Engineer: The target is an NFACT RNA-binding domain-containing protein: MKTYISRDGIQIKVGENAKENDSLTLSSYPREWWMHVDGGPGSHVIICHEENTIPKETKRDAALLAIHHSKSSSAKVVRVNLVRVDQVIKDERIKNHGQVYLDGEVMQLVVFPNKERARLDRFLS

The starting antibody Fv, numbered sequentially along each chain, is: VH: QVQLQESGPGLVKPSQTLSLTCSFSGFSASNDFIGVGWIRQPSGKGLEWLAHIFFIGREVYNPSLKSRLTISKDTSKNQVSLKITSVTAADTAVYFCARFETIDFYFDSWGQGTLVTVSS VL: DIQMTQSTSSLSASVGDRVTITCRASQSVGRYLNWYQQKPGKAVKLLIYWASSLHSGVPSRFSGSGSGTDYTLTISSLQQEDFATYFCQQQFGSQLTFGQGTKLEIK

Predicted complex (target, then binder):
């Protein structure tokens, strides 16, 4: 599990494998935020922020980290799903590690990773 | 069967560091789907949550006390420790440790508690 | 943070009575509300989780209800062993908070 600090000083946590994605997501509060790339394998990303609005820089930082830790990291355009943790369902019917359902409304962010390279470089030290 | 037991110094002088240990059996500190929390109760008062640790490594602290608290686990000993720095009479309480499952986020097994008195 | 208020600090009732203990949240906590029982000299016991789910081994006379901001714990027929202090607790946010407690005294 990796922990990053956003430009706004907010913790962003990222699972590094399917089992860790499960334990990270299940170790997160219903009021926190969850991100994952749409349409492919990738890390679960938790934004440790509990307000109804996520600061813009934090959303951009988290989305780029979700893309970087995914199979879509080289794509020209990537969609990233954003929900509250309480919308993420891991019930007994889901046997595969890292697999979940999303309940309710799902926000999507459209990201062009090549245009955000400098932002990502800040985390790659 | 799940069991937790708190141990602590009983008496601590003001300004010192209070160290508490939760020893447990019936579950393992290597299980990433559970965790342990610390709750205290001053005499005749309600319950106050202090901190908890998810065994995946996530630590969470009560913001009003965060600068004074450190929670940690020792996986090989099945122990969770809490330190409270710069104690005052306001830290006099019964201290409990309790287990939770990460899925459900409720404290399903509690220790009996240990009294800590802060007095000169 | 999310404050939990149990407006009644002490409640007296007789064996066999139906007793209701209330808890109000400062904002909606959904299903993420738990109830605990504390007896003098004993470990705290979980009664109800997720607002209405009865924990294993808890007598069926205990039930929980409510959603949003208003929650209740009900004992349908009070027994001698139910003399205790009852706490609600929210788990919606990372700052876990408890109600102040309601002491149930048996007449």
């Amino acid at each position: 599990m990796k922990t990053y600090i956003s430009r706004d000083g907010i913790q962003i946590k990222v699972g590094e494998n399917a089992k860790e994605n499960d334990s990270l997501t299940l170790s997160s509060y219903p009021r926190e935020w969850w991100m994952h790339v749409d349409g492919g394998p990738g890390s679960h990303v938790i934004i440790c922020h509990e307000e109804n609005t996520i600061p813009k820089e934090t959303k951009r930082d988290a989305a780029l980290l979700a893309i970087h830790h995914s199979k879509s990291s080289s794509a020209k355009v990537v969609r990233v799903n954003l929900v509250r943790v309480d919308q993420v369902i891991k019930d007994e019917r889901i046997k595969n590690h890292g697999q979940v359902y999303l309940d309710g409304e799902v926000m999507q962010l459209v990201v062009f990773p090549n245009k955000e390279r400098a932002r990502l470089d800040r985390f790659l030290s | 069967q799940v069991q937790l037991q708190e141990s602590g110094p009983g008496l601590v002088k003001p300004s010192q560091t209070l160290s508490l240990t939760c020893s447990f059996s019936g579950f393992s500190a290597s299980n990433d789907f559970i965790g342990v929390g610390w709750i205290r109760q001053p005499s005749g008062k309600g319950l106050e949550w202090l901190a908890h640790i998810f065994f995946i490594g996530r630590e969470v602290y009560n913001p009003s006390l965060k600068s004074r608290l450190t929670i940690s686990k020792d996986t090989s000993k099945n122990q969770v420790s809490l330190k409270i720095t710069s104690v005052t009479a306001a830290d006099t309480a019964v201290y409990f440790c309790a287990r939770f499952e990460t899925i459900d986020f409720y404290f399903d097994s509690w220790g009996q508690g240990t009294l800590v008195t802060v007095s000169s | 943070d999310i404050q939990m208020t149990q407006s009644t600090s002490s409640l007296s009732a007789s064996v066999g009575d139906r007793v209701t203990i209330t808890c109000r949240a400062s904002q909606s906590v959904g299903r993420y509300l738990n109830w605990y029982q504390q007896k003098p000299g004993k470990a705290v016991k979980l009664l109800i989780y997720w607002a209405s789910s009865l924990h294993s081994g808890v007598p069926s006379r205990f039930s929980g209800s409510g959603s949003g901001t208003d929650y209740t714990l009900t004992i349908s027929s009070l027994q001698q062993e139910d003399f205790a202090t009852y706490f609600c607790q929210q788990q919606f946010g990372s700052q876990l908070t408890f109600g102040q407690g309601t002491k149930l005294e048996i007449k």

Analyst: Every structure and binding outcome here is predicted, not measured.

Engineer: Heavy-chain Thr102 in CDR-H3 rests against target Leu26 and Ser27. True or false: Thr102Glu would boost affinity.

Analyst: False; predicted affinity falls sharply, and no reliable bound arrangement emerges. A longer, charged side chain probably fits poorly against this helical patch.

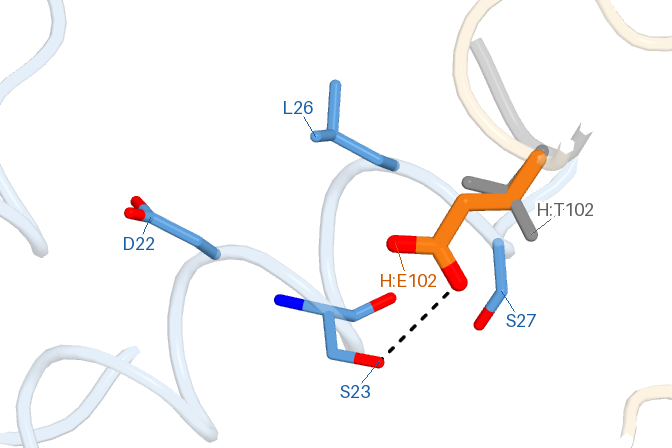
Heavy-chain Thr102Glu near target Leu26 and Ser27, with the old side chain gray, the new one orange and target residues blue. Each close-up shows one of several predicted models, with close polar atoms joined by dashes; a bond that most other predictions lack is treated as absent in the text.

Engineer: Light-chain Phe92 in CDR-L3 contacts target Pro30 and Arg31, sharing a backbone hydrogen bond with the latter. True or false: relative to the start, Phe92Leu would favor binding.

Analyst: True, as modelled, and this variant becomes the current lead. Leucine touches the same residues without the hydrogen bond, so the contacts don't explain the gain.

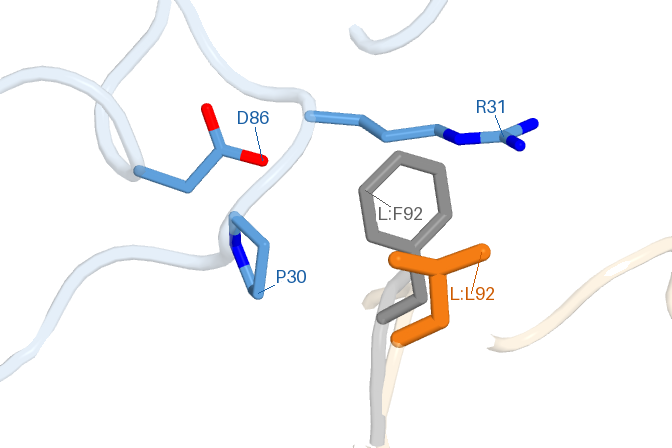
Light-chain Phe92Leu beside target Pro30, Arg31 and Asp86.

Engineer: Heavy-chain Phe33 in CDR-H1 lies against target Lys19, Asp22, Ser23 and Leu26. Light-chain Gln91 grazes target Tyr29 and Pro30, while light-chain Leu92 meets target Pro30 and Arg31. With heavy-chain Phe33Pro + light-chain Gln91Asp + light-chain Leu92Phe, should we expect improvement?

Analyst: No, expect a steep decline, with no dependable placement of the antibody. Proline may distort its loop, or aspartate may be costly to bury, but the mutations' effects can't be separated.

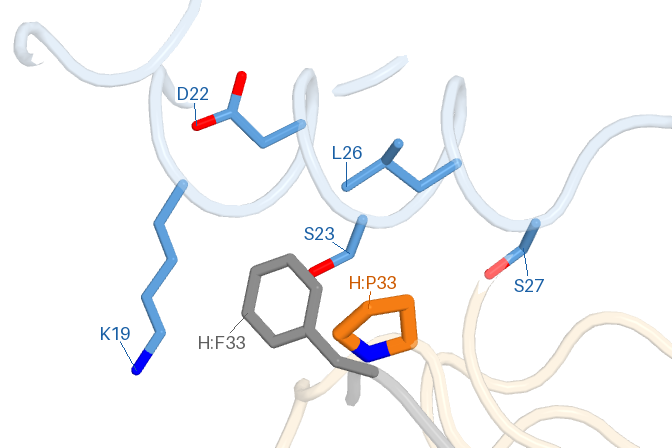
Heavy-chain Phe33Pro with target Lys19, Asp22, Ser23 and Leu26.

Engineer: Heavy-chain Asp32 in CDR-H1 brushes target Ser23 and Ser27, and heavy-chain Thr102 still meets target Leu26 and Ser27. Tell me if Asp32Ser + Thr102Ser compromises binding.

Analyst: It doesn't; predicted binding strengthens, and both mutations enter the current lead. Heavy-chain Ser32 only skims the target. Heavy-chain Ser102 keeps threonine's contacts and adds a hydrogen bond to target Ser27. That bond, reduced bulk or the removed charge could each help.

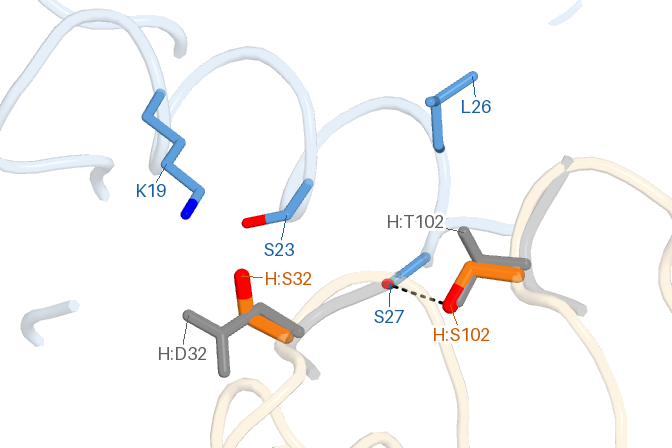
Heavy-chain Asp32Ser + Thr102Ser near target Lys19, Ser23, Leu26 and Ser27.

Engineer: Heavy-chain Ile103 in CDR-H3 touches target Leu26. In CDR-L3, light-chain Leu92 touches target Pro30 and Arg31, while light-chain Leu96 has no consistent partner. True or false: heavy-chain Ile103Tyr + light-chain Leu92Phe + light-chain Leu96Trp would raise affinity.

Analyst: True, computed affinity rises, and all three carry forward. Heavy-chain Tyr103 lies against target Leu26 and Lys90, hydrogen-bonding to the backbone of each. Light-chain Trp96 reaches target Tyr29, which also gains packing from heavy-chain His52. Light-chain Phe92 recovers its backbone bond and touches target Asp86. The larger rings plausibly fill unused space, though no single mutation can take the credit.

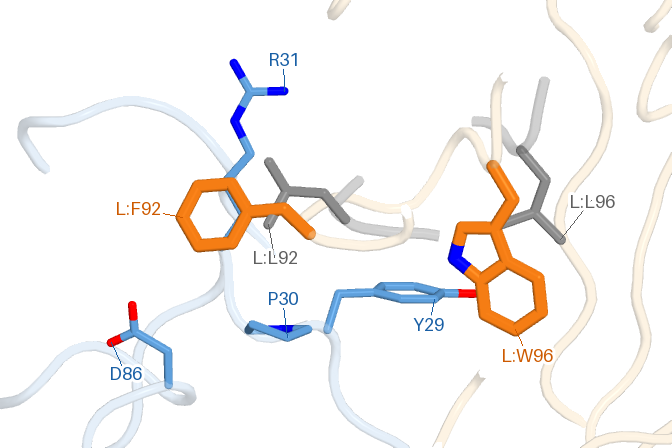
Light-chain Leu92Phe + Leu96Trp with target Tyr29, Pro30, Arg31 and Asp86.

Engineer: Heavy-chain Arg58 sits in CDR-H2. On the target, it forms a salt bridge with Glu32, hydrogen-bonds to the Ser27 backbone and leans on Tyr29, but lies near the like charge of Lys13. True or false: against the current lead, Arg58Leu would favor binding.

Analyst: False; it is predicted to disfavor binding strongly, leaving no trustworthy complex. Leucine can supply neither polar interaction, which likely outweighs any relief from repulsion.

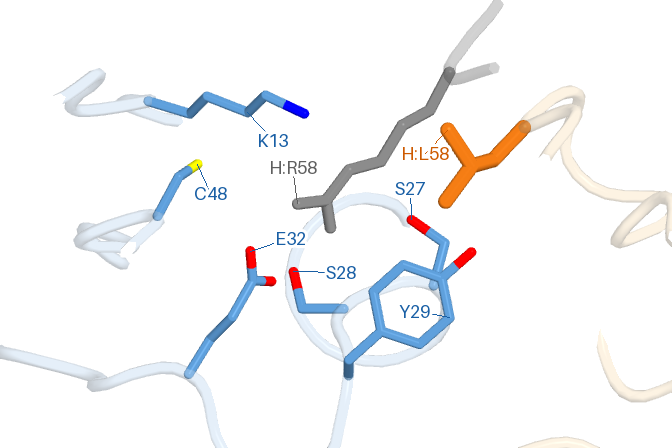
Heavy-chain Arg58Leu among target Lys13, Ser27, Tyr29 and Glu32.

Engineer: Heavy-chain Ser102 now contacts just target Leu26, while heavy-chain Tyr103 spans target Leu26 and Lys90. If we introduce Ser102Arg + Tyr103Asn, should the binder improve?

Analyst: No, expect a decline. Arginine still meets target Leu26, but asparagine hardly reaches it and loses tyrosine's hydrogen bonds. Heavy-chain Phe33 also loses contact with target Ser23 and Leu26, although light-chain Tyr32 gains a hydrogen bond to target Asp86. The missing ring, crowding by arginine, or both may be responsible.

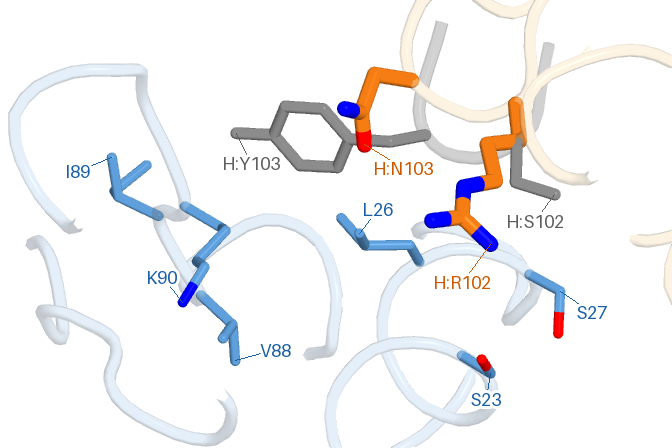
Heavy-chain Ser102Arg + Tyr103Asn near target Leu26, Ser27, Ile89 and Lys90.

Engineer: Take heavy-chain Ser102 alone, still against target Leu26. Tell me if Ser102Gly compromises binding.

Analyst: It doesn't; modelled binding strengthens, and glycine joins the current lead. It makes little contact itself, but heavy-chain Ser32 gains a hydrogen bond to target Ser23, and heavy-chain Tyr103 reaches target Ile89. Removing the side chain may let these residues settle closer.

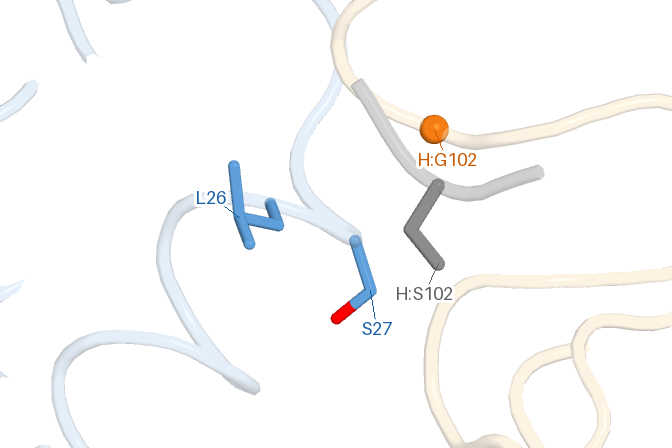
Heavy-chain Ser102Gly beside target Leu26 and Ser27.

Engineer: Heavy-chain Phe33 now touches only target Leu26. True or false: Phe33Ser would boost affinity.

Analyst: False; predicted affinity stays about level, so the current lead keeps phenylalanine. Serine preserves that contact, and light-chain Asp1 gains a salt bridge to target Arg31. The ring seems dispensable in this setting.

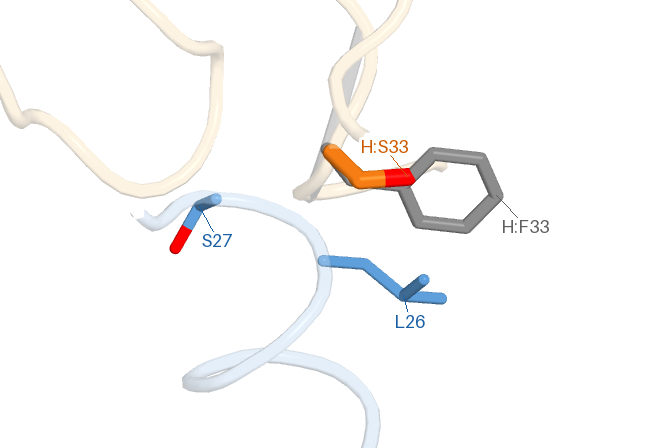
Heavy-chain Phe33Ser with target Leu26 and Ser27.

Engineer: Heavy-chain Phe33 meets target Leu26, heavy-chain Arg58 engages target Ser27, Tyr29 and Glu32, and light-chain Trp96 rests on target Tyr29. True or false: compared with the current lead, heavy-chain Phe33Ile + heavy-chain Arg58Lys + light-chain Trp96Met would favor binding.

Analyst: False; binding is expected to weaken. Isoleucine touches target Ser23 and Leu26, but heavy-chain Ser32 loses its hydrogen bond. Lysine retains the target Ser27 and Tyr29 contacts without the salt bridge, and methionine finds no lasting partner. These losses probably contribute, in unknown shares. Keeping a charge evidently doesn't guarantee keeping its salt bridge.

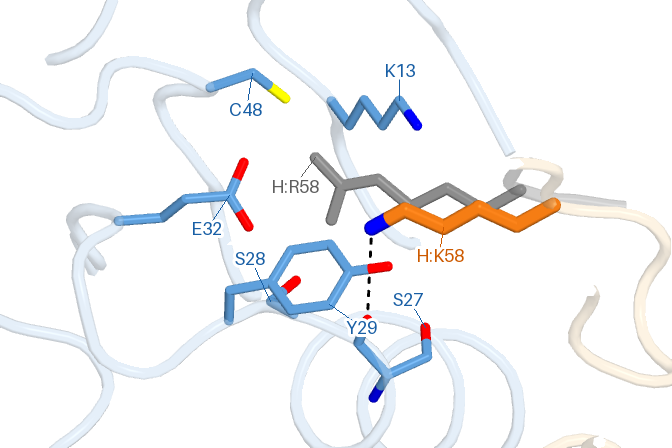
Heavy-chain Arg58Lys among target Lys13, Ser27, Tyr29 and Glu32.

Engineer: Light-chain Phe92 contacts target Pro30, Arg31 and Asp86. Should we expect Phe92Ser to improve the binder?

Analyst: No, expect no meaningful change, and the current lead stands. Serine keeps only target Arg31, including the backbone bond, while the light-chain Ser28 backbone gains a hydrogen bond to that arginine. This may offset the lost packing, or the ring may simply add little.

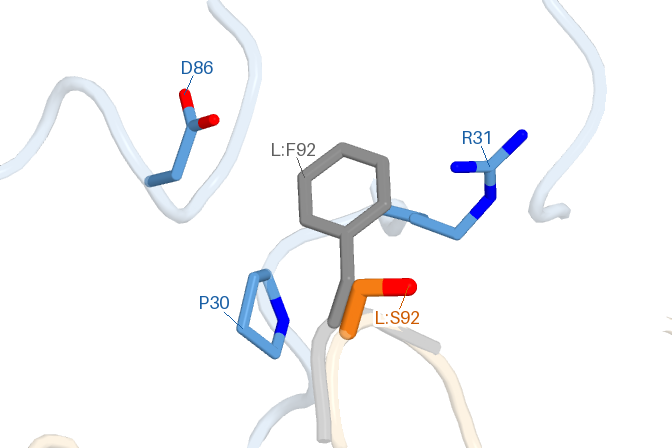
Light-chain Phe92Ser beside target Pro30, Arg31 and Asp86.

Engineer: Heavy-chain Phe54 in CDR-H2 sits against target Ser27 and Tyr29. Tell me if Phe54Leu compromises binding.

Analyst: Yes, predicted binding is severely compromised. Leucine touches the same residues, but heavy-chain Arg58 loses its bond to the target Ser27 backbone, and heavy-chain Tyr103 loses packing against target Ile89 and Lys90. The flat ring may set how the wider interface seats.

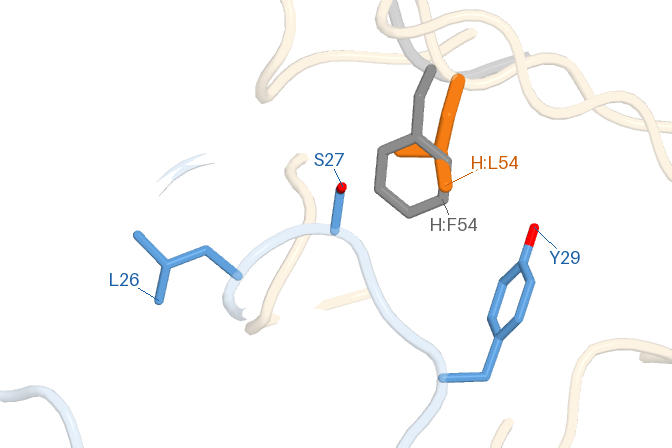
Heavy-chain Phe54Leu near target Leu26, Ser27 and Tyr29.

Engineer: Light-chain Tyr32 in CDR-L1 lies against target Pro30 and Asp86, and light-chain Trp96 against target Tyr29. True or false: Tyr32Met + Trp96Met would increase affinity.

Analyst: False; computed affinity drops steeply, and the binding geometry becomes uncertain. Flexible methionines probably can't replace broad, rigid rings against this target loop, though neither mutation is tested alone.

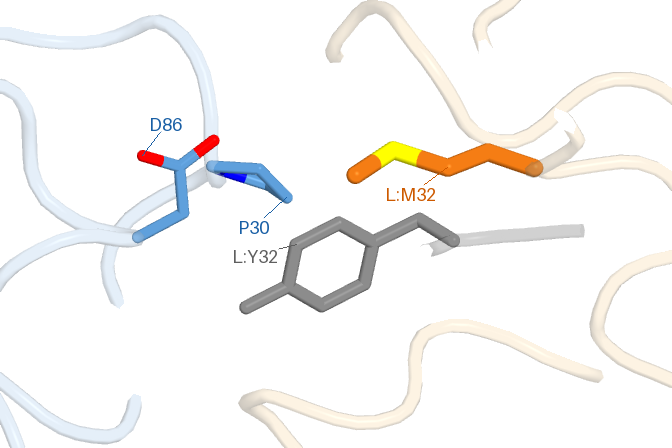
Light-chain Tyr32Met with target Pro30 and Asp86.

Engineer: Heavy-chain Gly102 just brushes target Leu26. Light-chain Ser94 in CDR-L3 touches target Tyr29 and hydrogen-bonds to target Glu50 through both backbone and side chain. True or false: relative to the current lead, heavy-chain Gly102Asp + light-chain Ser94Phe would favor binding.

Analyst: False; modelled binding is far worse, with no credible docked structure. Aspartate adds bulk and charge where glutamate also fares badly, while phenylalanine removes a hydrogen-bonding hydroxyl and may crowd the site. Either could account for the decline.

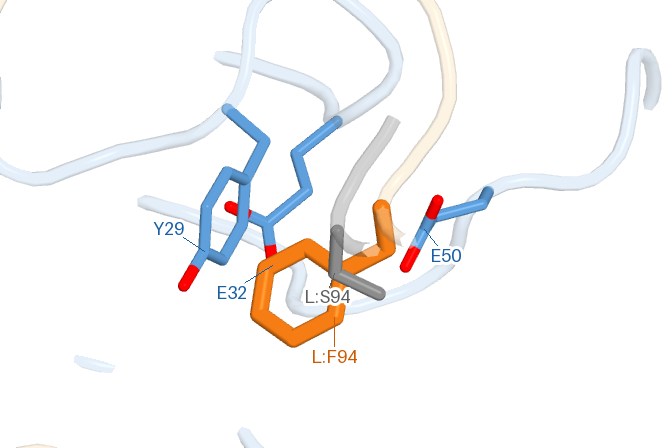
Light-chain Ser94Phe, laid onto the current lead's pose, near target Tyr29, Glu32 and Glu50.

Engineer: Which variant ranks highest overall?

Analyst: The one carrying heavy-chain Asp32Ser + Thr102Gly + Ile103Tyr and light-chain Leu96Trp, with light-chain Phe92 back as it starts. It is predicted to bind far better than the starting design, and its interface is modelled with confidence.

Its sequence is: VH: QVQLQESGPGLVKPSQTLSLTCSFSGFSASNSFIGVGWIRQPSGKGLEWLAHIFFIGREVYNPSLKSRLTISKDTSKNQVSLKITSVTAADTAVYFCARFEGYDFYFDSWGQGTLVTVSS VL: DIQMTQSTSSLSASVGDRVTITCRASQSVGRYLNWYQQKPGKAVKLLIYWASSLHSGVPSRFSGSGSGTDYTLTISSLQQEDFATYFCQQQFGSQWTFGQGTKLEIK

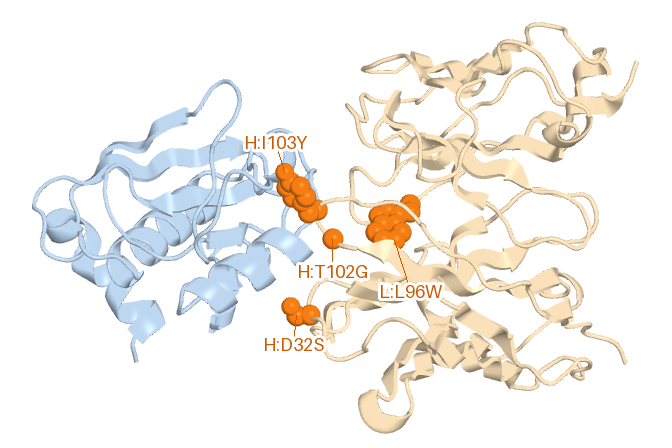
The whole final complex, with the target pale blue, the binder pale orange and side chains that differ from the start as orange spheres.

Engineer: What does this target want from a binder?

Analyst: The predictions favor aromatic rings around target Tyr29 and Pro30. The clearest case is heavy-chain Phe54, while support for light-chain Tyr32 and Trp96 comes from combined mutations. Heavy-chain His52, Val60 and Phe105 also line this loop but are untested.

They also favor heavy-chain Arg58 facing target Glu32, and glycine at heavy-chain 102 beside the target helix. On less direct evidence, they favor heavy-chain Tyr103 bridging target Leu26 and Lys90, and serines at heavy-chain 32 and light-chain 94 bonding to target Ser23 and Glu50, respectively.

Heavy-chain 33 and light-chain 92 look more forgiving, as each tolerates serine. To preserve predicted binding, avoid large or charged residues at heavy-chain 102, losing the salt bridge at heavy-chain 58, and trading the central rings for aliphatic side chains, even ones that reach the same target residues.